Changing an antibody Fv against a bacterial lipoyl-binding domain

The starting design was an antibody Fv, a pair of heavy and light variable domains, modelled against a bacterial lipoyl-binding domain-containing protein. Every structure was predicted and every statement about binding was inferred from those structures, with nothing measured.

Target: MPDLKLAFTAEELGAEKGLLVKWEKELGDWVRKHEVIAICQTNGRKISLKAPVQGVLQKILVEANAYFDAGTVLGILRTVMGGT

Starting design: VH: QVQLLESGGKLVKPGGSLRLSCAASGFTFSDYAMIWIRQAPGKGLEWISYISADGRAPIYADSLMGRFTISRDNAKNSLYLQMNSLRTEDTAVYYCARKDRRRIDGGVLVLILDHWGQGTLVTVSS VL: DIVMTQSPLSLPVTPGEPASISCRSSQSVQTSSGNNYLEWYLQKPGQSPQLLIYLASNRASGVPDRFSGSGSGTDFTLKISRVEAEDAGVYYCMQSLSLPFTFGGGTKVEIK

Backbone model:
Amino acid sequence: MPDLKLAFTAEELGAEKGLLVKWEKELGDWVRKHEVIAICQTNGRKISLKAPVQGVLQKILVEANAYFDAGTVLGILRTVMGGT
Amino acid sequence: QVQLLESGGKLVKPGGSLRLSCAASGFTFSDYAMIWIRQAPGKGLEWISYISADGRAPIYADSLMGRFTISRDNAKNSLYLQMNSLRTEDTAVYYCARKDRRRIDGGVLVLILDHWGQGTLVTVSS
Amino acid sequence: DIVMTQSPLSLPVTPGEPASISCRSSQSVQTSSGNNYLEWYLQKPGQSPQLLIYLASNRASGVPDRFSGSGSGTDFTLKISRVEAEDAGVYYCMQSLSLPFTFGGGTKVEIK
């Protein structure tokens, strides 16, 4: 299965920048589809980064308390078909 | 006091199978991801397999070609490596290691191998 | 996978002299916050590896201050200001940015 880039589109973010407040998952954690991986903030409102499919959090590129632009890759999810 | 102890290494013929164990003590085993790393004689360290704390996310080095299976039993504080279709190039000392889950100031996770076992020798020879 | 390359392969050192070991990665191991996910391990003869340096420049607990790490992005250095006999062994760098974690080929430090 391919690696999936975790990012907000400009439409999803609704702003030029977001703040990564905290990661709810650690590198190497299993995540379920729709599970919250990170909490972010934009223009004073909370927005959650959610897993679009199940997999393993393989890389973290934007750490907590860091700003990011729309489209910035925040992390990499290794997708896994039929995980046990 | 964190301790990791590998066992099960022995001489095996090519094509054979072997199961390695890693016994953990001195910490809450179920909170930590675990890694198998091997070292062929006179060679460097090679990462071979990773498993998440809950056992649901096994990851393998491509070089294994599906021949090894990592697993864990959190009730027994034990990590396992099932090795099948063994080849002479699998001859190595096999280490288990713990992935650190500590956080540093500012919320950055320290992703390190802070504790390693003593290793167990697997020899694959005719 | 991120490939880690160390130099030199072997480093004979007279006790009391400095030592310097280089590590390069095929991709940046630095995050947007500037943290470099690069560790150094020492494997003494007959022992398992032990952590020396994490996040490129932080000494692990109990590691003497004669060990220092520096560098960023793709180029990293471990220095020992005055080598002691107990420092003999093989030094490995490892990147911890991306799974799978990957090691350099090692640098054997020998005390003359």

Numbering is sequential along each chain. Binder residues are marked heavy or light, and all others belong to the target.

The light chain's CDR-L1 lay against Leu61 and Glu63, while CDR-L3 touched Leu27, Gln58 and Lys59. On the heavy side, CDR-H2 met Gly28 and Trp30, and CDR-H3 reached Glu26, Leu27, Glu63 and Asn65. Each candidate was built on and compared with the working design, the best one up to that point.

The first candidate was light S32P, at a CDR-L1 serine that shared a backbone hydrogen bond with Leu61. Predicted affinity was lower. Proline only grazed Leu61, probably because it lacks the backbone NH needed to donate such a bond.

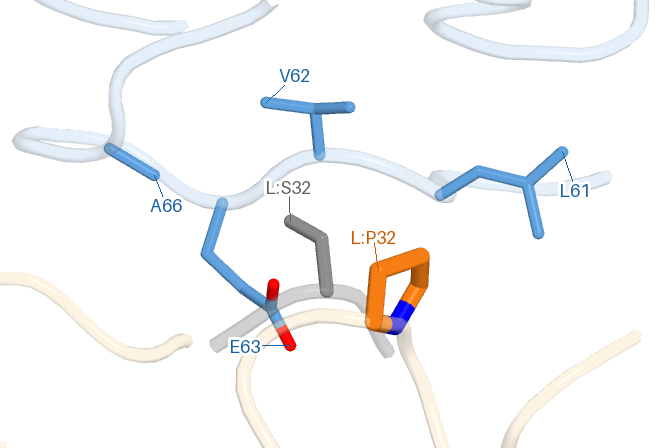
Light S32P near Leu61 and Glu63, with the old side chain gray, the new one orange and target residues blue. These views use one predicted model apiece and draw its polar contacts as dashes; a bond that most other predictions lack is treated as absent in the text.

Light S98T altered a CDR-L3 serine resting against Lys59. This was predicted to be strongly deleterious, and no reliable binding pose emerged. Threonine adds just a methyl group, so this spot may have little room for branching near the backbone.

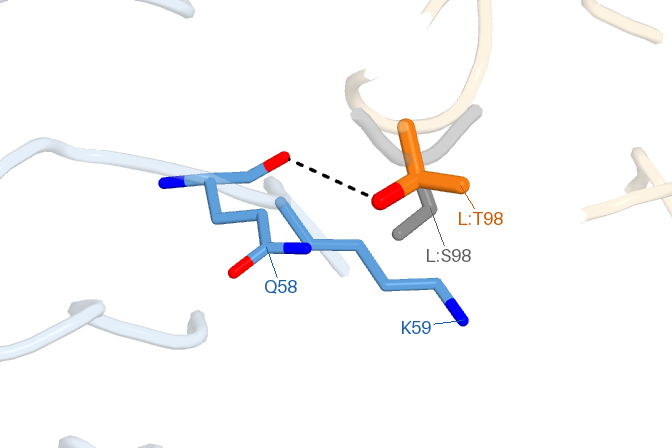
Light S98T beside Gln58 and Lys59.

Light S98Y and F101L together changed that same serine and a phenylalanine packed against Leu27. Predicted affinity was much lower, and the complex could not be modelled with confidence. Tyrosine may have crowded Lys59, but the two changes could not be judged separately.

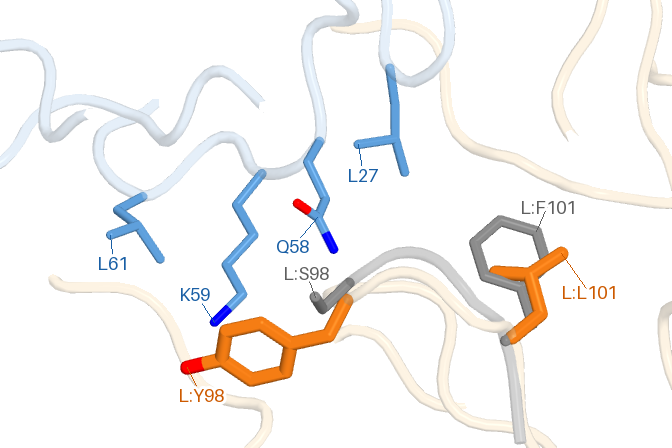
Light S98Y and F101L with Leu27, Gln58, Lys59 and Leu61.

Light Y37K replaced a tyrosine that touched and hydrogen-bonded to Glu63, while light L97F replaced a leucine lying against Lys59. The pair was predicted to diminish binding sharply. With no dependable pose to inspect, it was unclear which change was responsible.

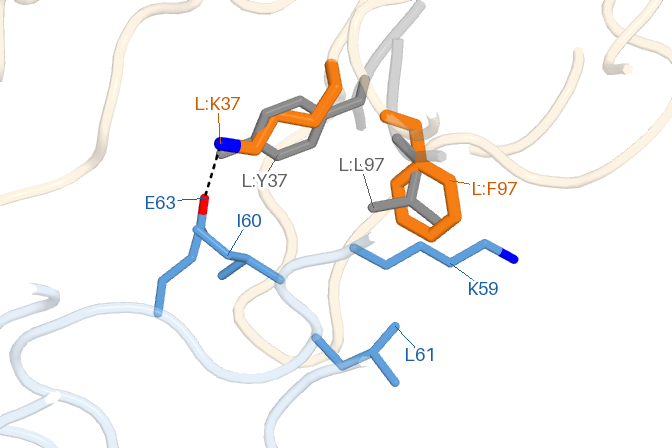
Light L97F and Y37K with Lys59, Ile60, Leu61 and Glu63.

In CDR-H2, heavy A57F enlarged an alanine that sat against Trp30. The change was predicted to be deleterious. Phenylalanine still packed against Trp30, so the contacts did not explain the loss, though a large ring may have fitted less comfortably.

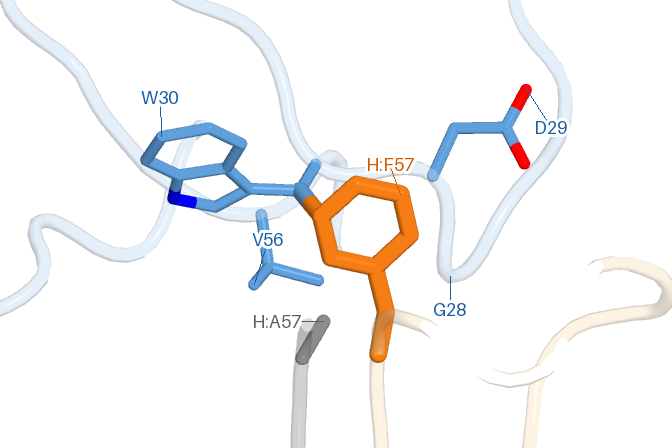
Heavy A57F near Gly28, Asp29, Trp30 and Val56.

Another candidate combined light S33T, at a serine hydrogen-bonded to Glu63, with light L97P, at the leucine beside Lys59. Predicted affinity was far lower, and the binder's placement became uncertain. Proline could have distorted CDR-L3, although the threonine could also have contributed.

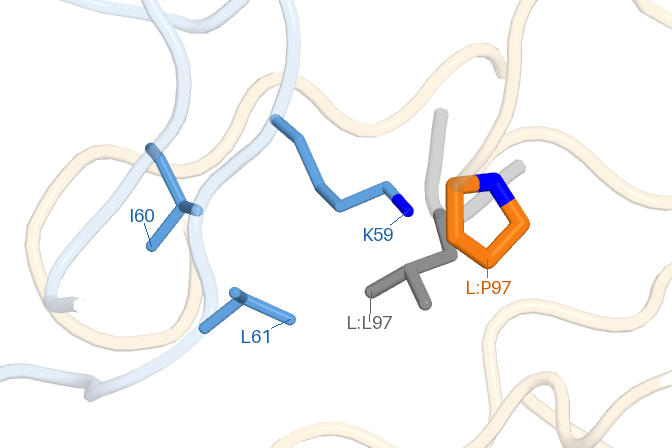
Light L97P near Lys59, Ile60 and Leu61, with the variant superimposed on the earlier design's pose.

Heavy R56Y exchanged an arginine that leaned on Trp30 and lay close to the similarly charged Arg32. It was predicted to be neutral and was not kept. Tyrosine removed the charge but only brushed Trp30, so relief from repulsion may have been offset by poorer packing.

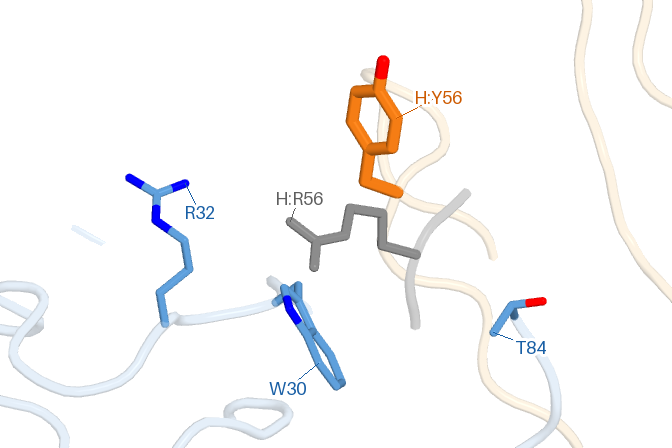
Heavy R56Y with Trp30, Arg32 and Thr84.

Light S32L returned to the serine whose backbone paired with Leu61. It was predicted to boost binding greatly, and this candidate became the working design. Leucine preserved the backbone bond and added packing against Val62 and Phe68. Covering those nonpolar side chains probably outweighed the accompanying loss of a salt bridge between heavy Lys99 and Glu26. Unlike proline, leucine supplied a hydrophobic group while keeping the backbone NH.

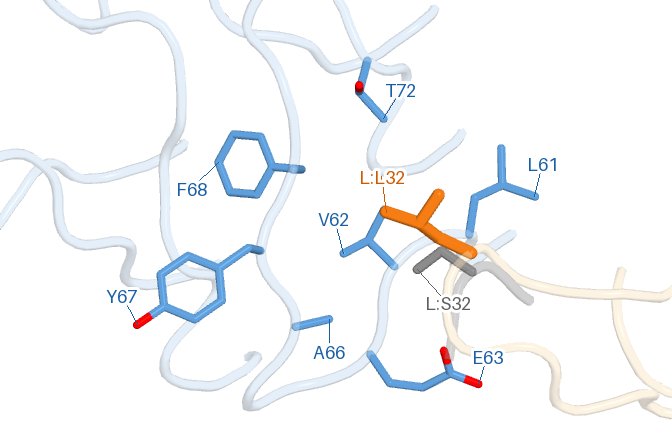
Light S32L among Leu61, Val62, Glu63, Ala66 and Phe68.

Heavy G107I was paired with light L99V. The glycine had hardly reached Ala64, while the leucine packed against Leu27 and bonded through its backbone to Gln58. Predicted affinity was essentially unchanged, and the working design stayed. Isoleucine merely skimmed Ala64 and Asn65, and valine reproduced the leucine's contacts. Heavy Arg101 gained contact with Glu26 as light Leu97 left Lys59, perhaps an even trade.

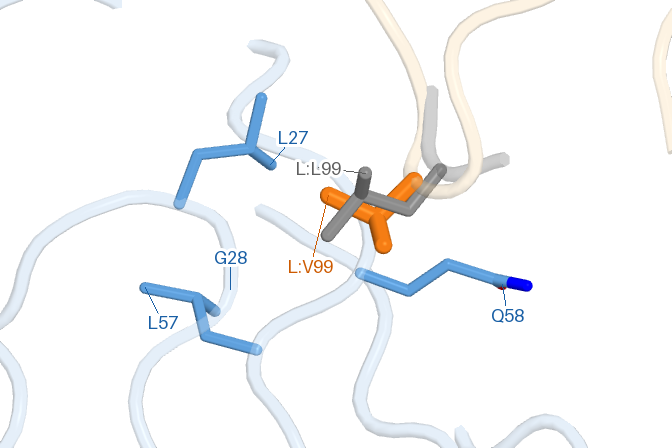
Light L99V with Leu27, Gly28, Leu57 and Gln58.

Heavy A33K and A57S changed two alanines, one in CDR-H1 with no stable target contact and one that by now rested on Val56. The combination was predicted to be beneficial, and both changes were carried forward. Lysine formed salt bridges with Glu26 and Asp29 and a hydrogen bond to the Leu27 backbone, whereas serine lightly touched Gly28, Asp29 and Trp30. Heavy Ile59 settled against Gly28 and Val56, and heavy Arg56 moved away from Trp30 and Arg32. A positive charge between two acidic residues was a plausible explanation, but neither change was tested alone.

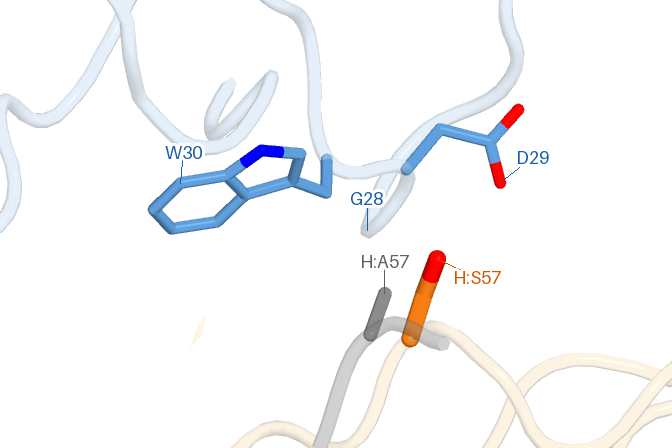
Heavy A57S near Gly28, Asp29 and Trp30, with the old binder superimposed on the new pose.

Light L99R put a charge in place of the leucine that contacted Leu27 and Gln58. It was predicted to diminish binding severely. Arginine kept the backbone bonds and added a hydrogen bond to Gln58, but packed against Gly28 and Gln58 instead of Leu27. Heavy Tyr50 also lost its bond to the Leu27 backbone, and heavy Ile59 left Gly28. The extra polar contact apparently could not make up for the disturbed packing.

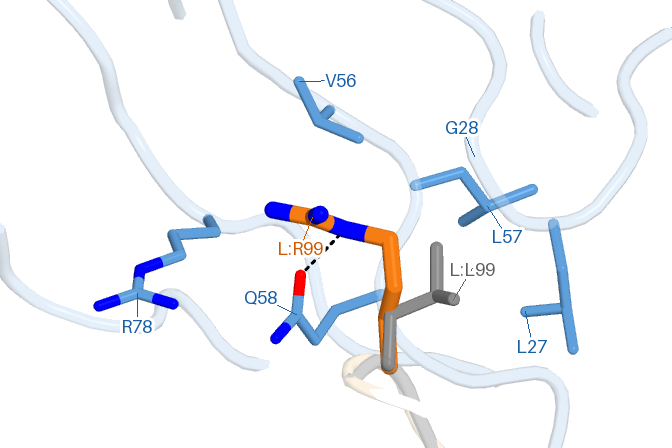
Light L99R with Leu27, Gly28, Val56, Gln58 and Arg78.

Heavy L111R and light L99V changed two leucines that both touched Leu27, the light one also bonding to Gln58. Predicted affinity was higher, and both changes entered the working design. Each new residue retained its predecessor's contacts, while light Gln27 gained a hydrogen bond to Lys59 and light Leu97 lost its contact there. Arginine can pack with its hydrocarbon stem, and its charge may have suited nearby Glu26. Still, the contacts did not clearly explain the gain, and neither change could claim it alone.

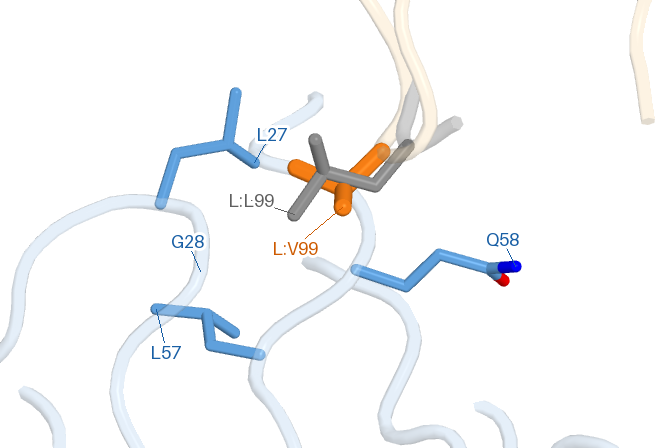
Light L99V beside Leu27, Gly28, Leu57 and Gln58.

Light Y37K was then tried alone, replacing the tyrosine hydrogen-bonded to Glu63. The change was predicted to be neutral and was set aside. Lysine made a salt bridge with Glu63, but light Ser33 lost its bond to that residue. At Glu26, heavy Lys99 and heavy Arg111 took over the salt bridging from heavy Lys33. These exchanges may simply have cancelled out.

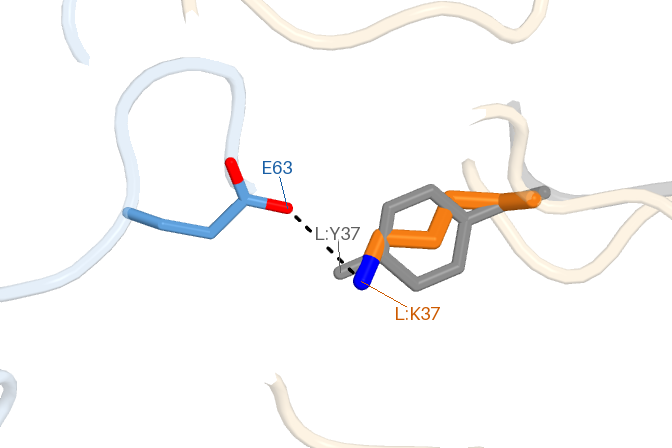
Light Y37K and Glu63.

Heavy R111V shortened the arginine on Leu27, and light T31W replaced a threonine that packed against Leu61 and Glu63 and hydrogen-bonded to the latter. Together they were predicted to be highly deleterious, leaving no trustworthy pose. Tryptophan may have been too bulky for the threonine's place, though losing the arginine could also have mattered.

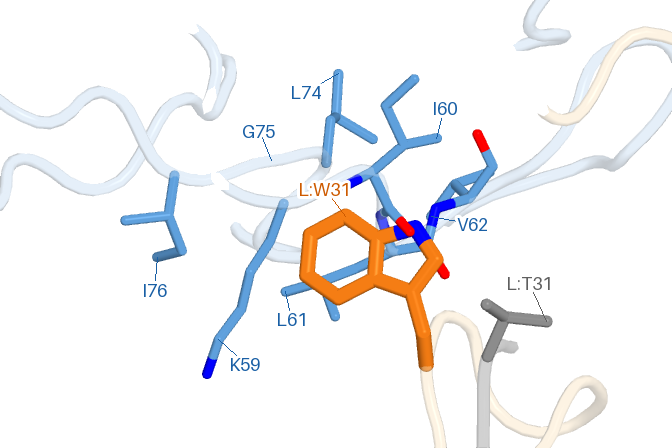
Light T31W near Lys59, Ile60, Leu61 and Val62, with the variant superimposed on the earlier design's pose.

Light S98N revisited the serine against Lys59. Predicted affinity was lower, so the serine stayed. Asparagine touched both Gln58 and Lys59, and new contacts appeared elsewhere, including a salt bridge from heavy Asp62 to Arg78. Those additions did not account for the decline, but every replacement tried here was larger than serine, which suggested limited space.

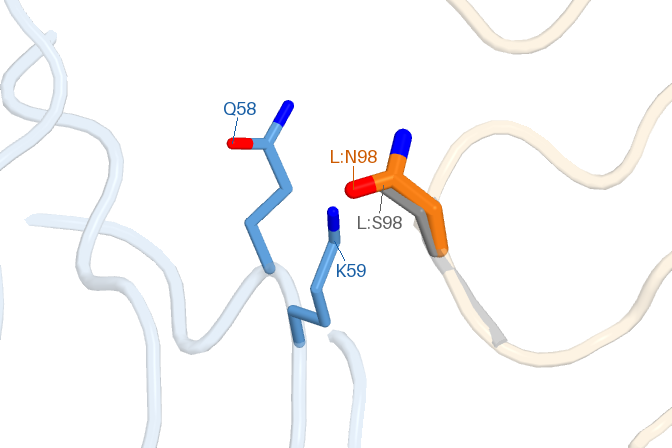
Light S98N beside Gln58 and Lys59.

Light S33K and F101T replaced a serine hydrogen-bonded to Glu63 and the phenylalanine on Leu27. The pair was predicted to be neutral and was not adopted. Lysine lay against Glu63 and Ala66 and bonded to the Ala64 backbone, while threonine made no lasting target contact. A gain at one position may have masked a loss at the other.

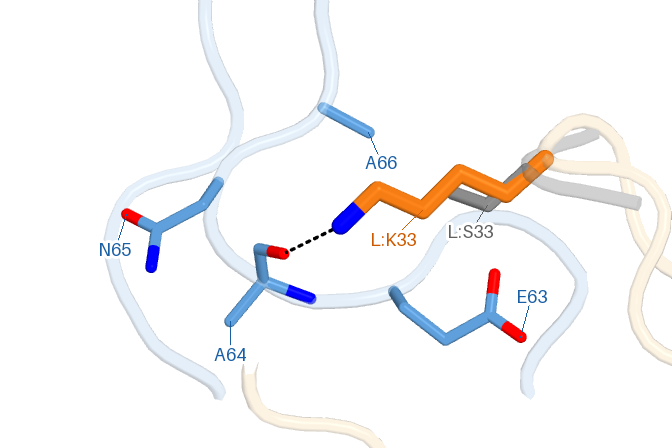
Light S33K with Glu63, Ala64, Asn65 and Ala66.

The best design overall carried heavy A33K, A57S and L111R with light S32L and L99V. Its interface was modelled with confidence, and its predicted affinity was much higher than that of the starting design.

Final design: VH: QVQLLESGGKLVKPGGSLRLSCAASGFTFSDYKMIWIRQAPGKGLEWISYISADGRSPIYADSLMGRFTISRDNAKNSLYLQMNSLRTEDTAVYYCARKDRRRIDGGVLVRILDHWGQGTLVTVSS VL: DIVMTQSPLSLPVTPGEPASISCRSSQSVQTLSGNNYLEWYLQKPGQSPQLLIYLASNRASGVPDRFSGSGSGTDFTLKISRVEAEDAGVYYCMQSLSVPFTFGGGTKVEIK

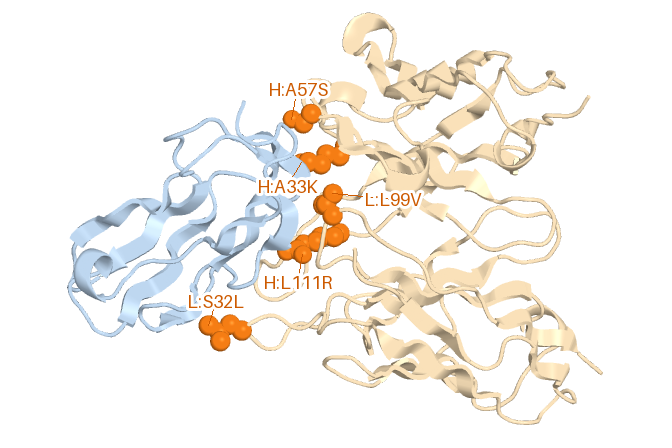
The final complex, with the target pale blue, the binder pale orange and side chains that differ from the start as orange spheres.

The predictions favored a hydrophobic side chain at light 32, covering Val62 and Phe68 while its backbone paired with Leu61. They also favored a compact nonpolar residue at light 99, packed against Leu27 with its backbone bonded to Gln58. Glu63 was held by polar groups from light Thr31, Ser33, Asn35 and Tyr37, with some room for substitution. Positive residues at heavy 33 and 111 appeared to suit the region around Glu26, Leu27 and Asp29, although each arrived with another change. Small residues seemed best at light 98 against Lys59 and at heavy 57 against Trp30.

The predictions argued against proline at light 32, arginine at light 99, anything larger than serine at light 98 and phenylalanine at heavy 57. With less certainty, because they came only in pairs, they also disfavored tryptophan at light 31 and phenylalanine or proline at light 97.